User: An arginine on a helix of the arsenic resistance transcriptional regulator from Gammaproteobacteria faces acidic side chains on this antibody Fv. How do replacements change the interface?

The target is: MSDALNPAELFKALADETRSRIALLVTREGELCVCELTAALGQSQPKISRHLALLRSCGLLADRRQGQWIYYRLHPQLSPWVTTLLQDTLEANSSWLQADLQRLQTMADRPVRCC

The starting Fv is: VH: EVQLVESGGGLVQPGGSLRLSCAASGFTFSDYNMNWVRQAPGKGLEWVGEIYSGNFFYTTHYAESVKGRFTISRDDSKNSLYLQMNSLKTEDTAVYYCAREPLTELPEDDPSYREFPWGQGTTVTVSS VL: DIVMTQTPLSLSVTPGQPASISCKSSQSLEIDPDLQALNWVLQKPGQSPQRLIYEGTNRDSGVPDRFSGSGSGTDFTLKISRVEAEDVGVYYCMQDESPLTFGQGTKLEIK

Predicted starting complex, target first:
Amino acid sequence: MSDALNPAELFKALADETRSRIALLVTREGELCVCELTAALGQSQPKISRHLALLRSCGLLADRRQGQWIYYRLHPQLSPWVTTLLQDTLEANSSWLQADLQRLQTMADRPVRCC
Amino acid sequence: EVQLVESGGGLVQPGGSLRLSCAASGFTFSDYNMNWVRQAPGKGLEWVGEIYSGNFFYTTHYAESVKGRFTISRDDSKNSLYLQMNSLKTEDTAVYYCAREPLTELPEDDPSYREFPWGQGTTVTVSS
Amino acid sequence: DIVMTQTPLSLSVTPGQPASISCKSSQSLEIDPDLQALNWVLQKPGQSPQRLIYEGTNRDSGVPDRFSGSGSGTDFTLKISRVEAEDVGVYYCMQDESPLTFGQGTKLEIK
């Protein structure tokens, strides 16, 4: 059984502005929780959670739970071509995320990470 | 079995205060956002407010009609949701329901996360 | 807040006949073409509300298949293919993308 994310599945998952911003923000930051993504994107928590569920179900993102917090990162078993695509997209389009990053960076109550 | 039970309703004069409770059982209360919804006699459903889980810092939001007068709180150690209602008006007369917001981002192998349980309601009457 | 507008506000239906209720939202409820933040809620006489349809088209457990939800974006429809006596009550559309908001309700009665 092929569980690898194929190009059509990837492009379908990213054919939405919110999901594309989530994927690039996670690529840039390494790992983000739902509260951080909600703050960065300026959208309601239920809406962000639904987009995250779509990205997790297609295999682009993986979640881990630590205490009360759910953190999202790029799935660790992604083929290199996917991670390269996301990194190249991020590098070429950093200004597109400027407002999102500013909201994230000025967030008052970011979760304390375990480290 | 998921259960939500509201209590604390009653008769109160305009300008008075009342505190409603919602006792939760049969699920991990601390994982869920919670809502208060009311229904005036012979009228439709009206959202009152919400409180998020601790994952979202217990953030609250209120309908404009109740802002500054109502306060939602929760005590996860007691599996309880509260609605403190101050400066009550006759238009606050309603049946008040608590409802558990579904979780949409968790695994599909247990559909109970997607359930949308409501309590039976508790009646608040504000009249002189 | 997202305003939800239902039509009609009242229906009187002969048993066994179809019924249709329309709901319009003031802004799009589309998360994905197959995932709309739109729900249908029934309040039977003397009971608390219960959800029938979630995410636009999915029936909750125990909801008969004569109930179907459709639509996307800002326009949604609940259909009952054959109305039965137990279907009486008030039907609300509800969005859950931002603070919950409800339509005005549609009272379904048996003729």
């Amino acid at each position: 059984m092929s569980d690898a994310l194929n190009p059509a599945e990837l492009f379908k998952a990213l054919a939405d502005e919110t999901r594309s911003r989530i994927a690039l923000l996670v690529t840039r930051e390494g790992e983000l929780c739902v509260c951080e993504l909600t703050a960065a994107l300026g959208q309601s928590q239920p809406k962000i959670s639904r987009h995250l569920a779509l990205l997790r179900s297609c295999g682009l993102l993986a979640d881990r739970r630590q205490g009360q917090w759910i953190y999202y990162r790029l799935h660790p078993q992604l083929s290199p071509w996917v991670t390269t695509l996301l990194q190249d997209t991020l590098e070429a389009n950093s200004s597109w995320l400027q407002a999102d990053l500013q909201r994230l960076q000025t967030m008052a109550d970011r979760p304390v990470r375990c480290c | 079995e998921v259960q939500l039970v509201e209590s604390g309703g009653g008769l109160v004069q305009p300008g008075g205060s009342l505190r409603l409770s919602c006792a939760a059982s049969g699920f991990t209360f601390s994982d869920y956002n919670m809502n208060w919804v009311r229904q005036a006699p012979g009228k439709g459903l009206e959202w009152v407010g919400e409180i998020y889980s601790g994952n979202f810092f217990y953030t609250t939001h209120y309908a404009e009609s109740v802002k500054g007068r109502f306060t939602i709180s929760r005590d996860d150690s007691k599996n309880s949701l509260y609605l403190q209602m101050n400066s009550l008006k006759t238009e606050d007369t309603a049946v008040y329901y608590c409802a558990r917001e579904p979780l949409t981002e968790l695994p599909e192998d247990d559909p109970s996360y997607r359930e949308f349980p409501w309590g039976q309601g508790t009646t608040v009457t504000v009249s002189s | 807040d997202i305003v939800m507008t239902q039509t009609p506000l009242s229906l009187s239906v002969t048993p066994g006949q179809p019924a249709s209720i329309s709901c319009k939202s003031s802004q799009s409820l589309e998360i994905d073409p197959d995932l709309q933040a739109l729900n249908w809620v029934l309040q039977k006489p003397g009971q608390s509300p219960q959800r029938l349809i979630y995410e636009g088209t999915n029936r909750d457990s125990g909801v008969p298949d004569r109930f179907s939800g459709s639509g996307s974006g800002t326009d949604f429809t609940l259909k009952i293919s054959r109305v039965e006596a137990e279907d009486v009550g008030v039907y609300y559309c509800m969005q859950d993308e931002s603070p919950l908001t409800f339509g005005q309700g549609t009272k379904l009665e048996i003729k």

Advisor: Every structure and binding effect here is computed and would need testing at the bench. That arginine is target R50. Numbering is sequential along each chain; binder residues carry VH or VL, and unprefixed residues are the target's. Each variant is compared with the parent, the best design so far.

User: How does the variant with VH N55W, VL E55D and VL D96W fare?

Advisor: About equally, by prediction. In CDR-H2, tryptophan loses the hydrogen bond to the Q68 backbone. In CDR-L3, VL W96 trades an R50 salt bridge for contact with P46 and R50, while VL D55 in CDR-L2 keeps its bridge.

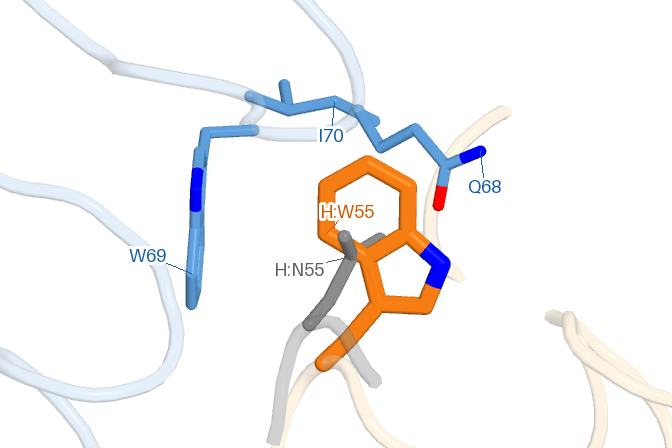
VH N55W beside target Q68, W69 and I70, with the old side chain gray, the new one orange and target residues blue. Only one of the repeated predictions is pictured each time, with dashes for its possible hydrogen bonds; the text counts only contacts that most of the models share.

User: With VH N55V, does the binder become less sticky?

Advisor: No, it is predicted to be about as sticky. Valine rests against Q68 and W69 without the hydrogen bond, which suggests that bond is dispensable.

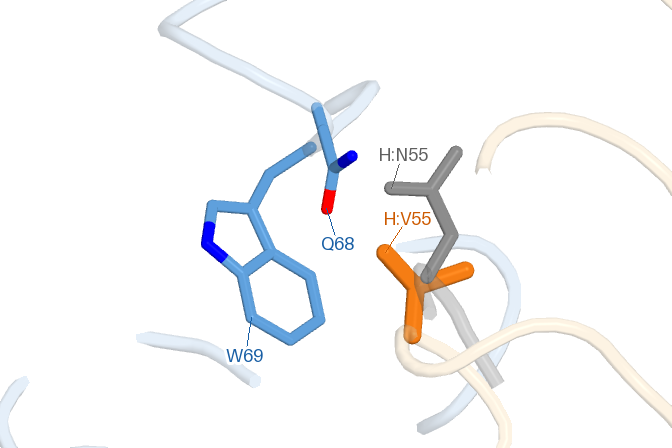
VH N55V beside target Q68 and W69.

User: Is binding better after VH F57R and VH E105D?

Advisor: Not better; predicted binding is roughly unchanged. The CDR-H2 arginine leaves C35 but hydrogen-bonds to the D109 backbone. The shorter CDR-H3 acid loses its S49 hydrogen bond, and VL E55 loses its R50 bridge.

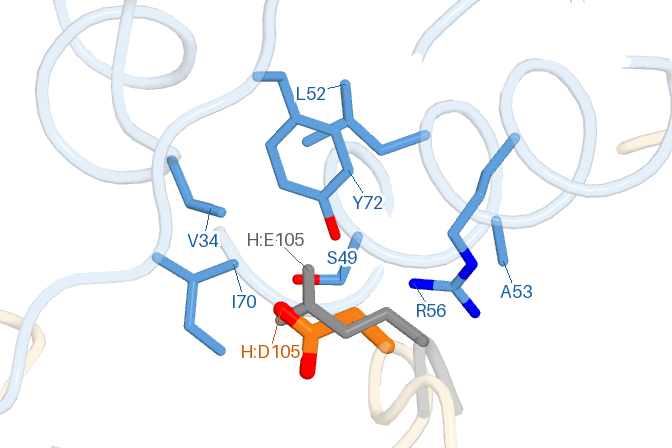
VH E105D near target S49, R56 and Y72.

User: Do VH N55S and VL I31V help or hurt?

Advisor: Neither, in the model. Serine preserves the Q68 bond. In CDR-L1, the smaller valine no longer reaches K47, but retains R50, H51 and its backbone bond to R19.

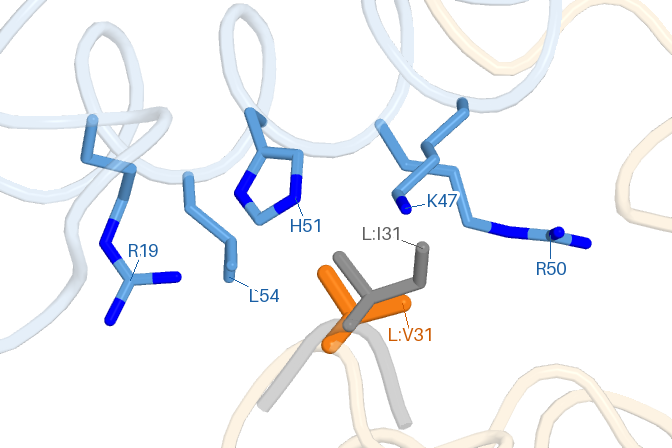
VL I31V among target R19, K47, R50 and H51.

User: How does VH N55S with VL E97D compare?

Advisor: It is predicted to fare about equally, so the starting Fv remains the parent. The CDR-L3 aspartate adds a salt bridge to K47, while serine keeps only the Q68 bond. Gains and losses elsewhere may cancel.

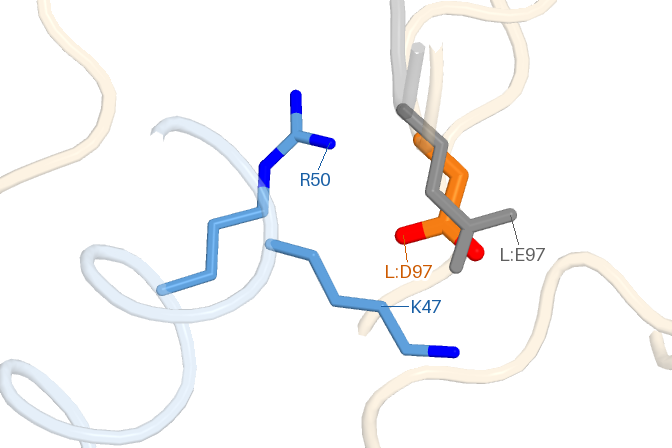
VL E97D beside target K47 and R50.

User: Does VH Y52Q make the binder less sticky?

Advisor: No, it is predicted to be stickier, and this variant becomes the parent. The CDR-H2 tyrosine lies against Q45, which glutamine only grazes. Elsewhere, VL D96 gains a backbone bond to R50 and VH F57 leaves C35. These contacts do not readily explain the gain.

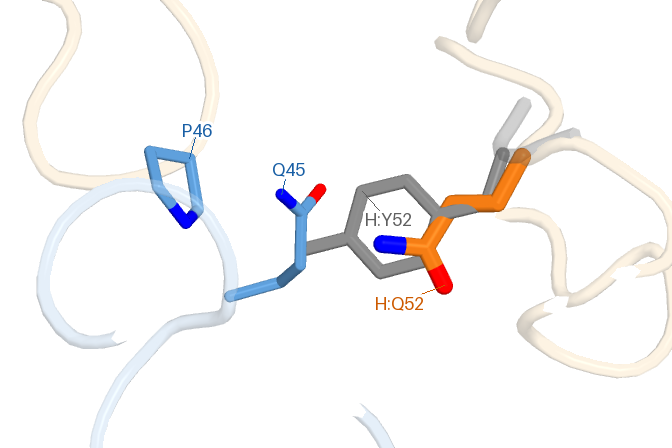
VH Y52Q beside target Q45 and P46.

User: Is binding better after VH F56L, VH E105D and VL L35S?

Advisor: No, predicted binding is worse. Leucine in CDR-H2 misses V34, which the ring reaches, and aspartate shifts its hydrogen bonding from S49 and R56 to Y72. Serine in CDR-L1 gives up the packing against R50 and L54. Lost nonpolar contact is a plausible cause.

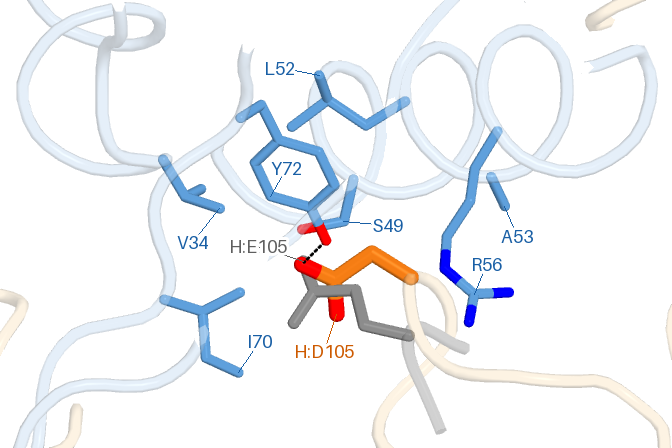
VH E105D near target V34, S49, R56 and Y72.

User: Do just VH E105D and VL L35S help or hurt?

Advisor: They hurt predicted binding greatly. Serine again loses hold, and its CDR-L1 neighbors loosen: VL I31 leaves K47 and H51, and VL D32 loses its R19 salt bridge. Since VH E105D is tolerated alongside VH F57R, VL L35S is the likelier cause, though no variant isolates it.

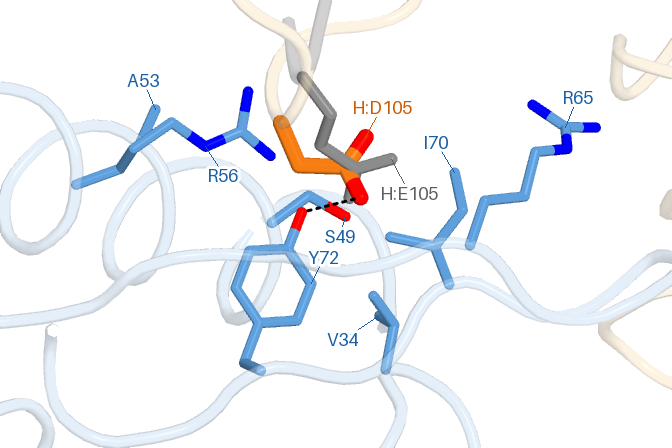
VH E105D near target S49, R56, R65 and Y72.

User: How do VH N55Y, VH F56V and VL E97H fare together?

Advisor: Far worse, by prediction. The model cannot place this Fv reliably, so there are no new contacts to interpret. Removing the ring against V34, C35 and Q45 along with the acid facing K47 may cost too much.

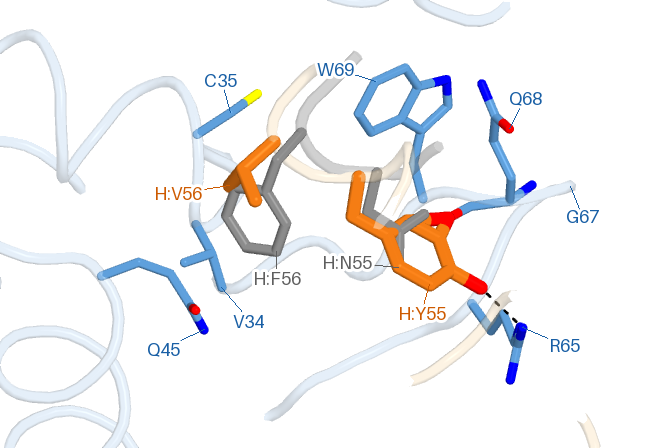
VH N55Y and VH F56V near target V34, C35, Q45, Q68 and W69.

User: With VL L35Q and VL S98L, is the binder less sticky?

Advisor: Yes, much less in the model. Polar glutamine only brushes R50 and L54, again suggesting that leucine suits this spot. VL L98 in CDR-L3 finds no lasting contact where serine skims S44, and adjacent VL E97 loses its backbone bond to S44.

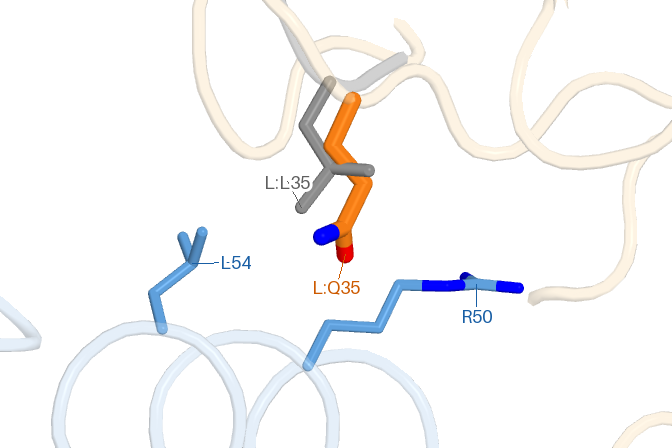
VL L35Q beside target R50 and L54.

User: Is binding better after VH T104Q, VL D32W and VL E97D?

Advisor: No, it is predicted to be far worse, with no dependable bound structure. In the parent, VH T104 in CDR-H3 touches R50 and VL D32 pairs with R19. VL E97D is tolerated in another variant, so suspicion falls on the longer glutamine or the bulky, uncharged tryptophan.

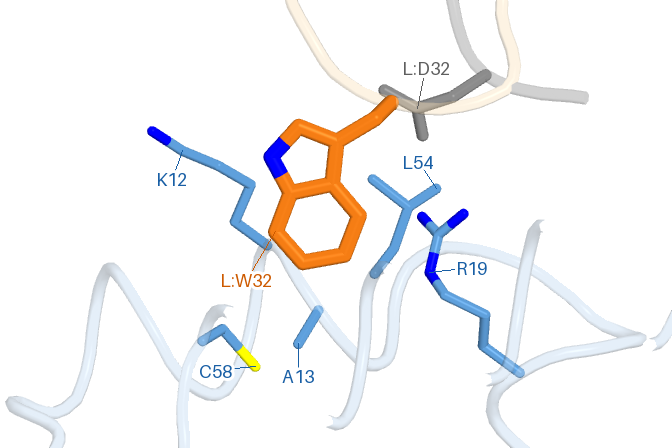
VL D32W near target R19 and L54.

User: Do VH N55S, VL A37M and VL P99H help or hurt?

Advisor: They help predicted binding, and all three enter the parent. In CDR-L1, alanine hardly reaches R50, whereas methionine lies against P46, K47 and R50. Serine keeps the Q68 bond, and neither residue at VL 99 in CDR-L3 holds the target. Methionine filling space is the likeliest explanation, but it is not tested alone.

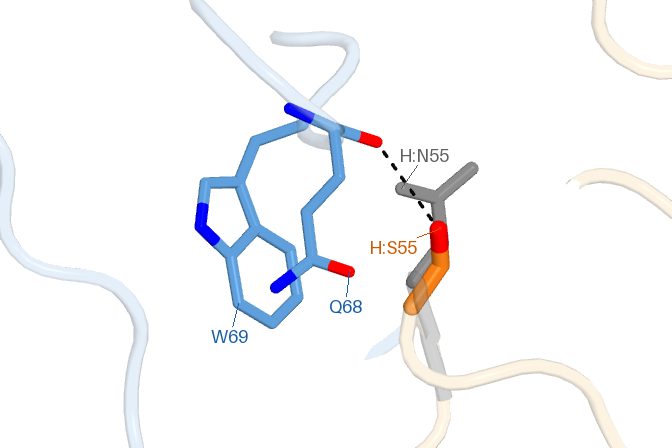
VH N55S beside target Q68 and W69.

User: How does VH S55R with VH F56Y fare?

Advisor: Better, by prediction, and both are carried forward. Arginine keeps the bond to the Q68 backbone, adds one from its own backbone, and stretches along W69 and I70. Tyrosine retains phenylalanine's contacts with V34, C35 and Q45. Arginine's reach may explain the gain, though either could contribute.

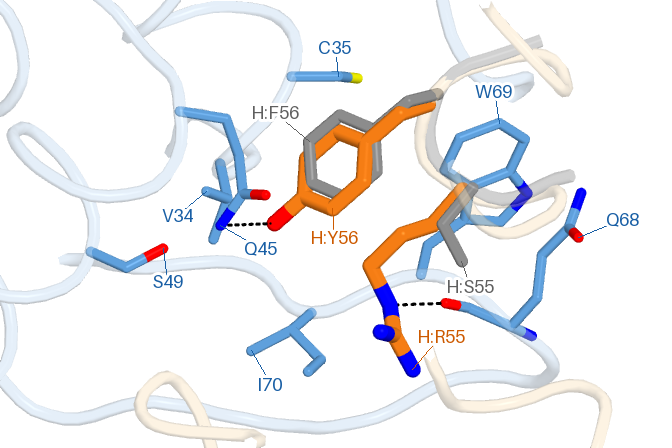
VH S55R and VH F56Y near target V34, C35, Q45, Q68, W69 and I70.

User: Do VH Y56R, VL I31P and VL D96E make it less sticky?

Advisor: Yes, it is expected to be far less sticky, and its placement is too uncertain to show why. Arginine removes the ring beside V34, proline lacks a backbone NH and could disturb the R19 bond, and glutamate lengthens an acid paired with R50.

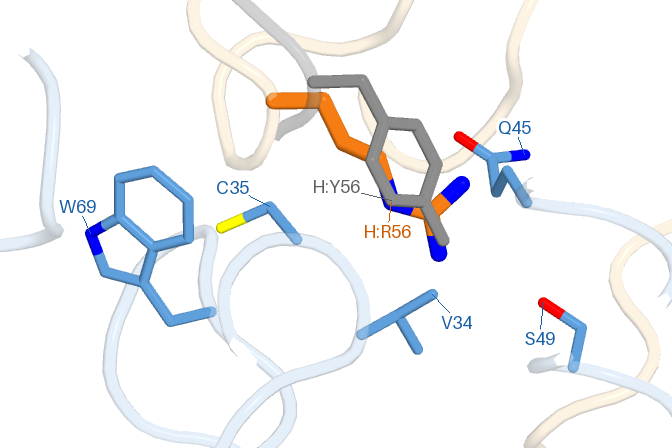
VH Y56R near target V34, C35 and Q45.

User: Is binding better after VH L106E and VL E97Y?

Advisor: No, computed binding is far worse. Glutamate in CDR-H3 exchanges leucine's contact with I70 for a salt bridge to R65. Tyrosine still touches K47 but cannot pair with its charge. The new bridge apparently fails to repay those losses.

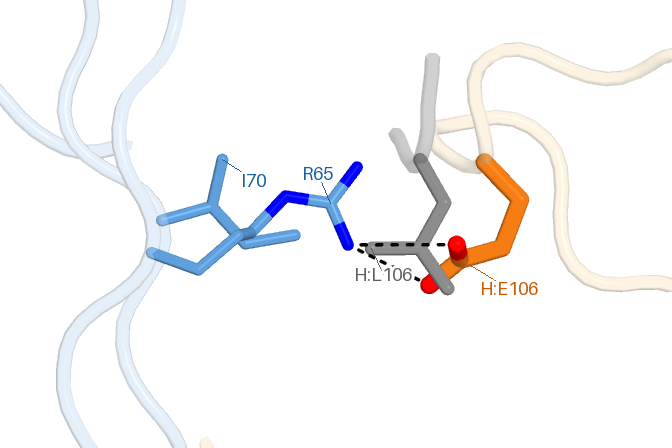
VH L106E beside target R65 and I70.

User: Which design ranks highest overall?

Advisor: The one carrying VH Y52Q, VH N55R, VH F56Y, VL A37M and VL P99H. It is predicted to bind far better than the start, with a confidently modelled interface in which VH Q52 hydrogen-bonds to Q45.

Its sequence is: VH: EVQLVESGGGLVQPGGSLRLSCAASGFTFSDYNMNWVRQAPGKGLEWVGEIQSGRYFYTTHYAESVKGRFTISRDDSKNSLYLQMNSLKTEDTAVYYCAREPLTELPEDDPSYREFPWGQGTTVTVSS VL: DIVMTQTPLSLSVTPGQPASISCKSSQSLEIDPDLQMLNWVLQKPGQSPQRLIYEGTNRDSGVPDRFSGSGSGTDFTLKISRVEAEDVGVYYCMQDESHLTFGQGTKLEIK

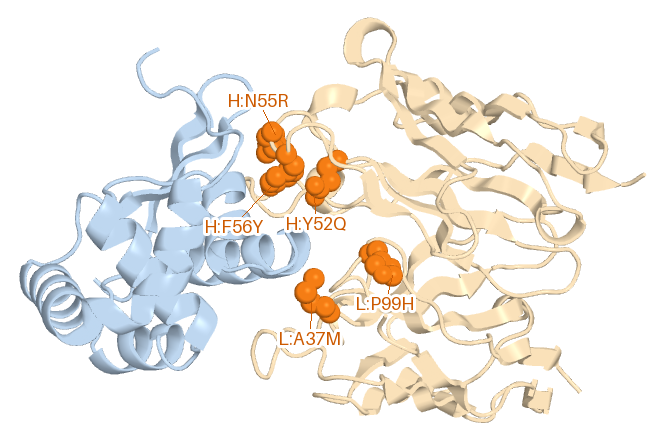
The final complex, with the target pale blue, the binder pale orange and side chains that differ from the start as orange spheres.

User: What does this target want from a binder?

Advisor: The predictions favor acids facing its basic helical surface: VL D32 at R19, VL E97 at K47, and VL E55 and VL D96 at R50, although one R50 bridge can be spared. They favor nonpolar side chains around those charges, with VL I31, VL L35 and VL M37 covering the helix from P46 to L54.

On VH, they favor glutamine over tyrosine at 52, arginine at the otherwise tolerant 55, an aromatic ring at 56, and leucine at 106 against target I70.

They disfavor variants that make VL 35 polar, remove the VH 56 ring, or strip the charge from VL 32 or VL 97. Those warnings come from combined replacements, so each position's share remains an inference.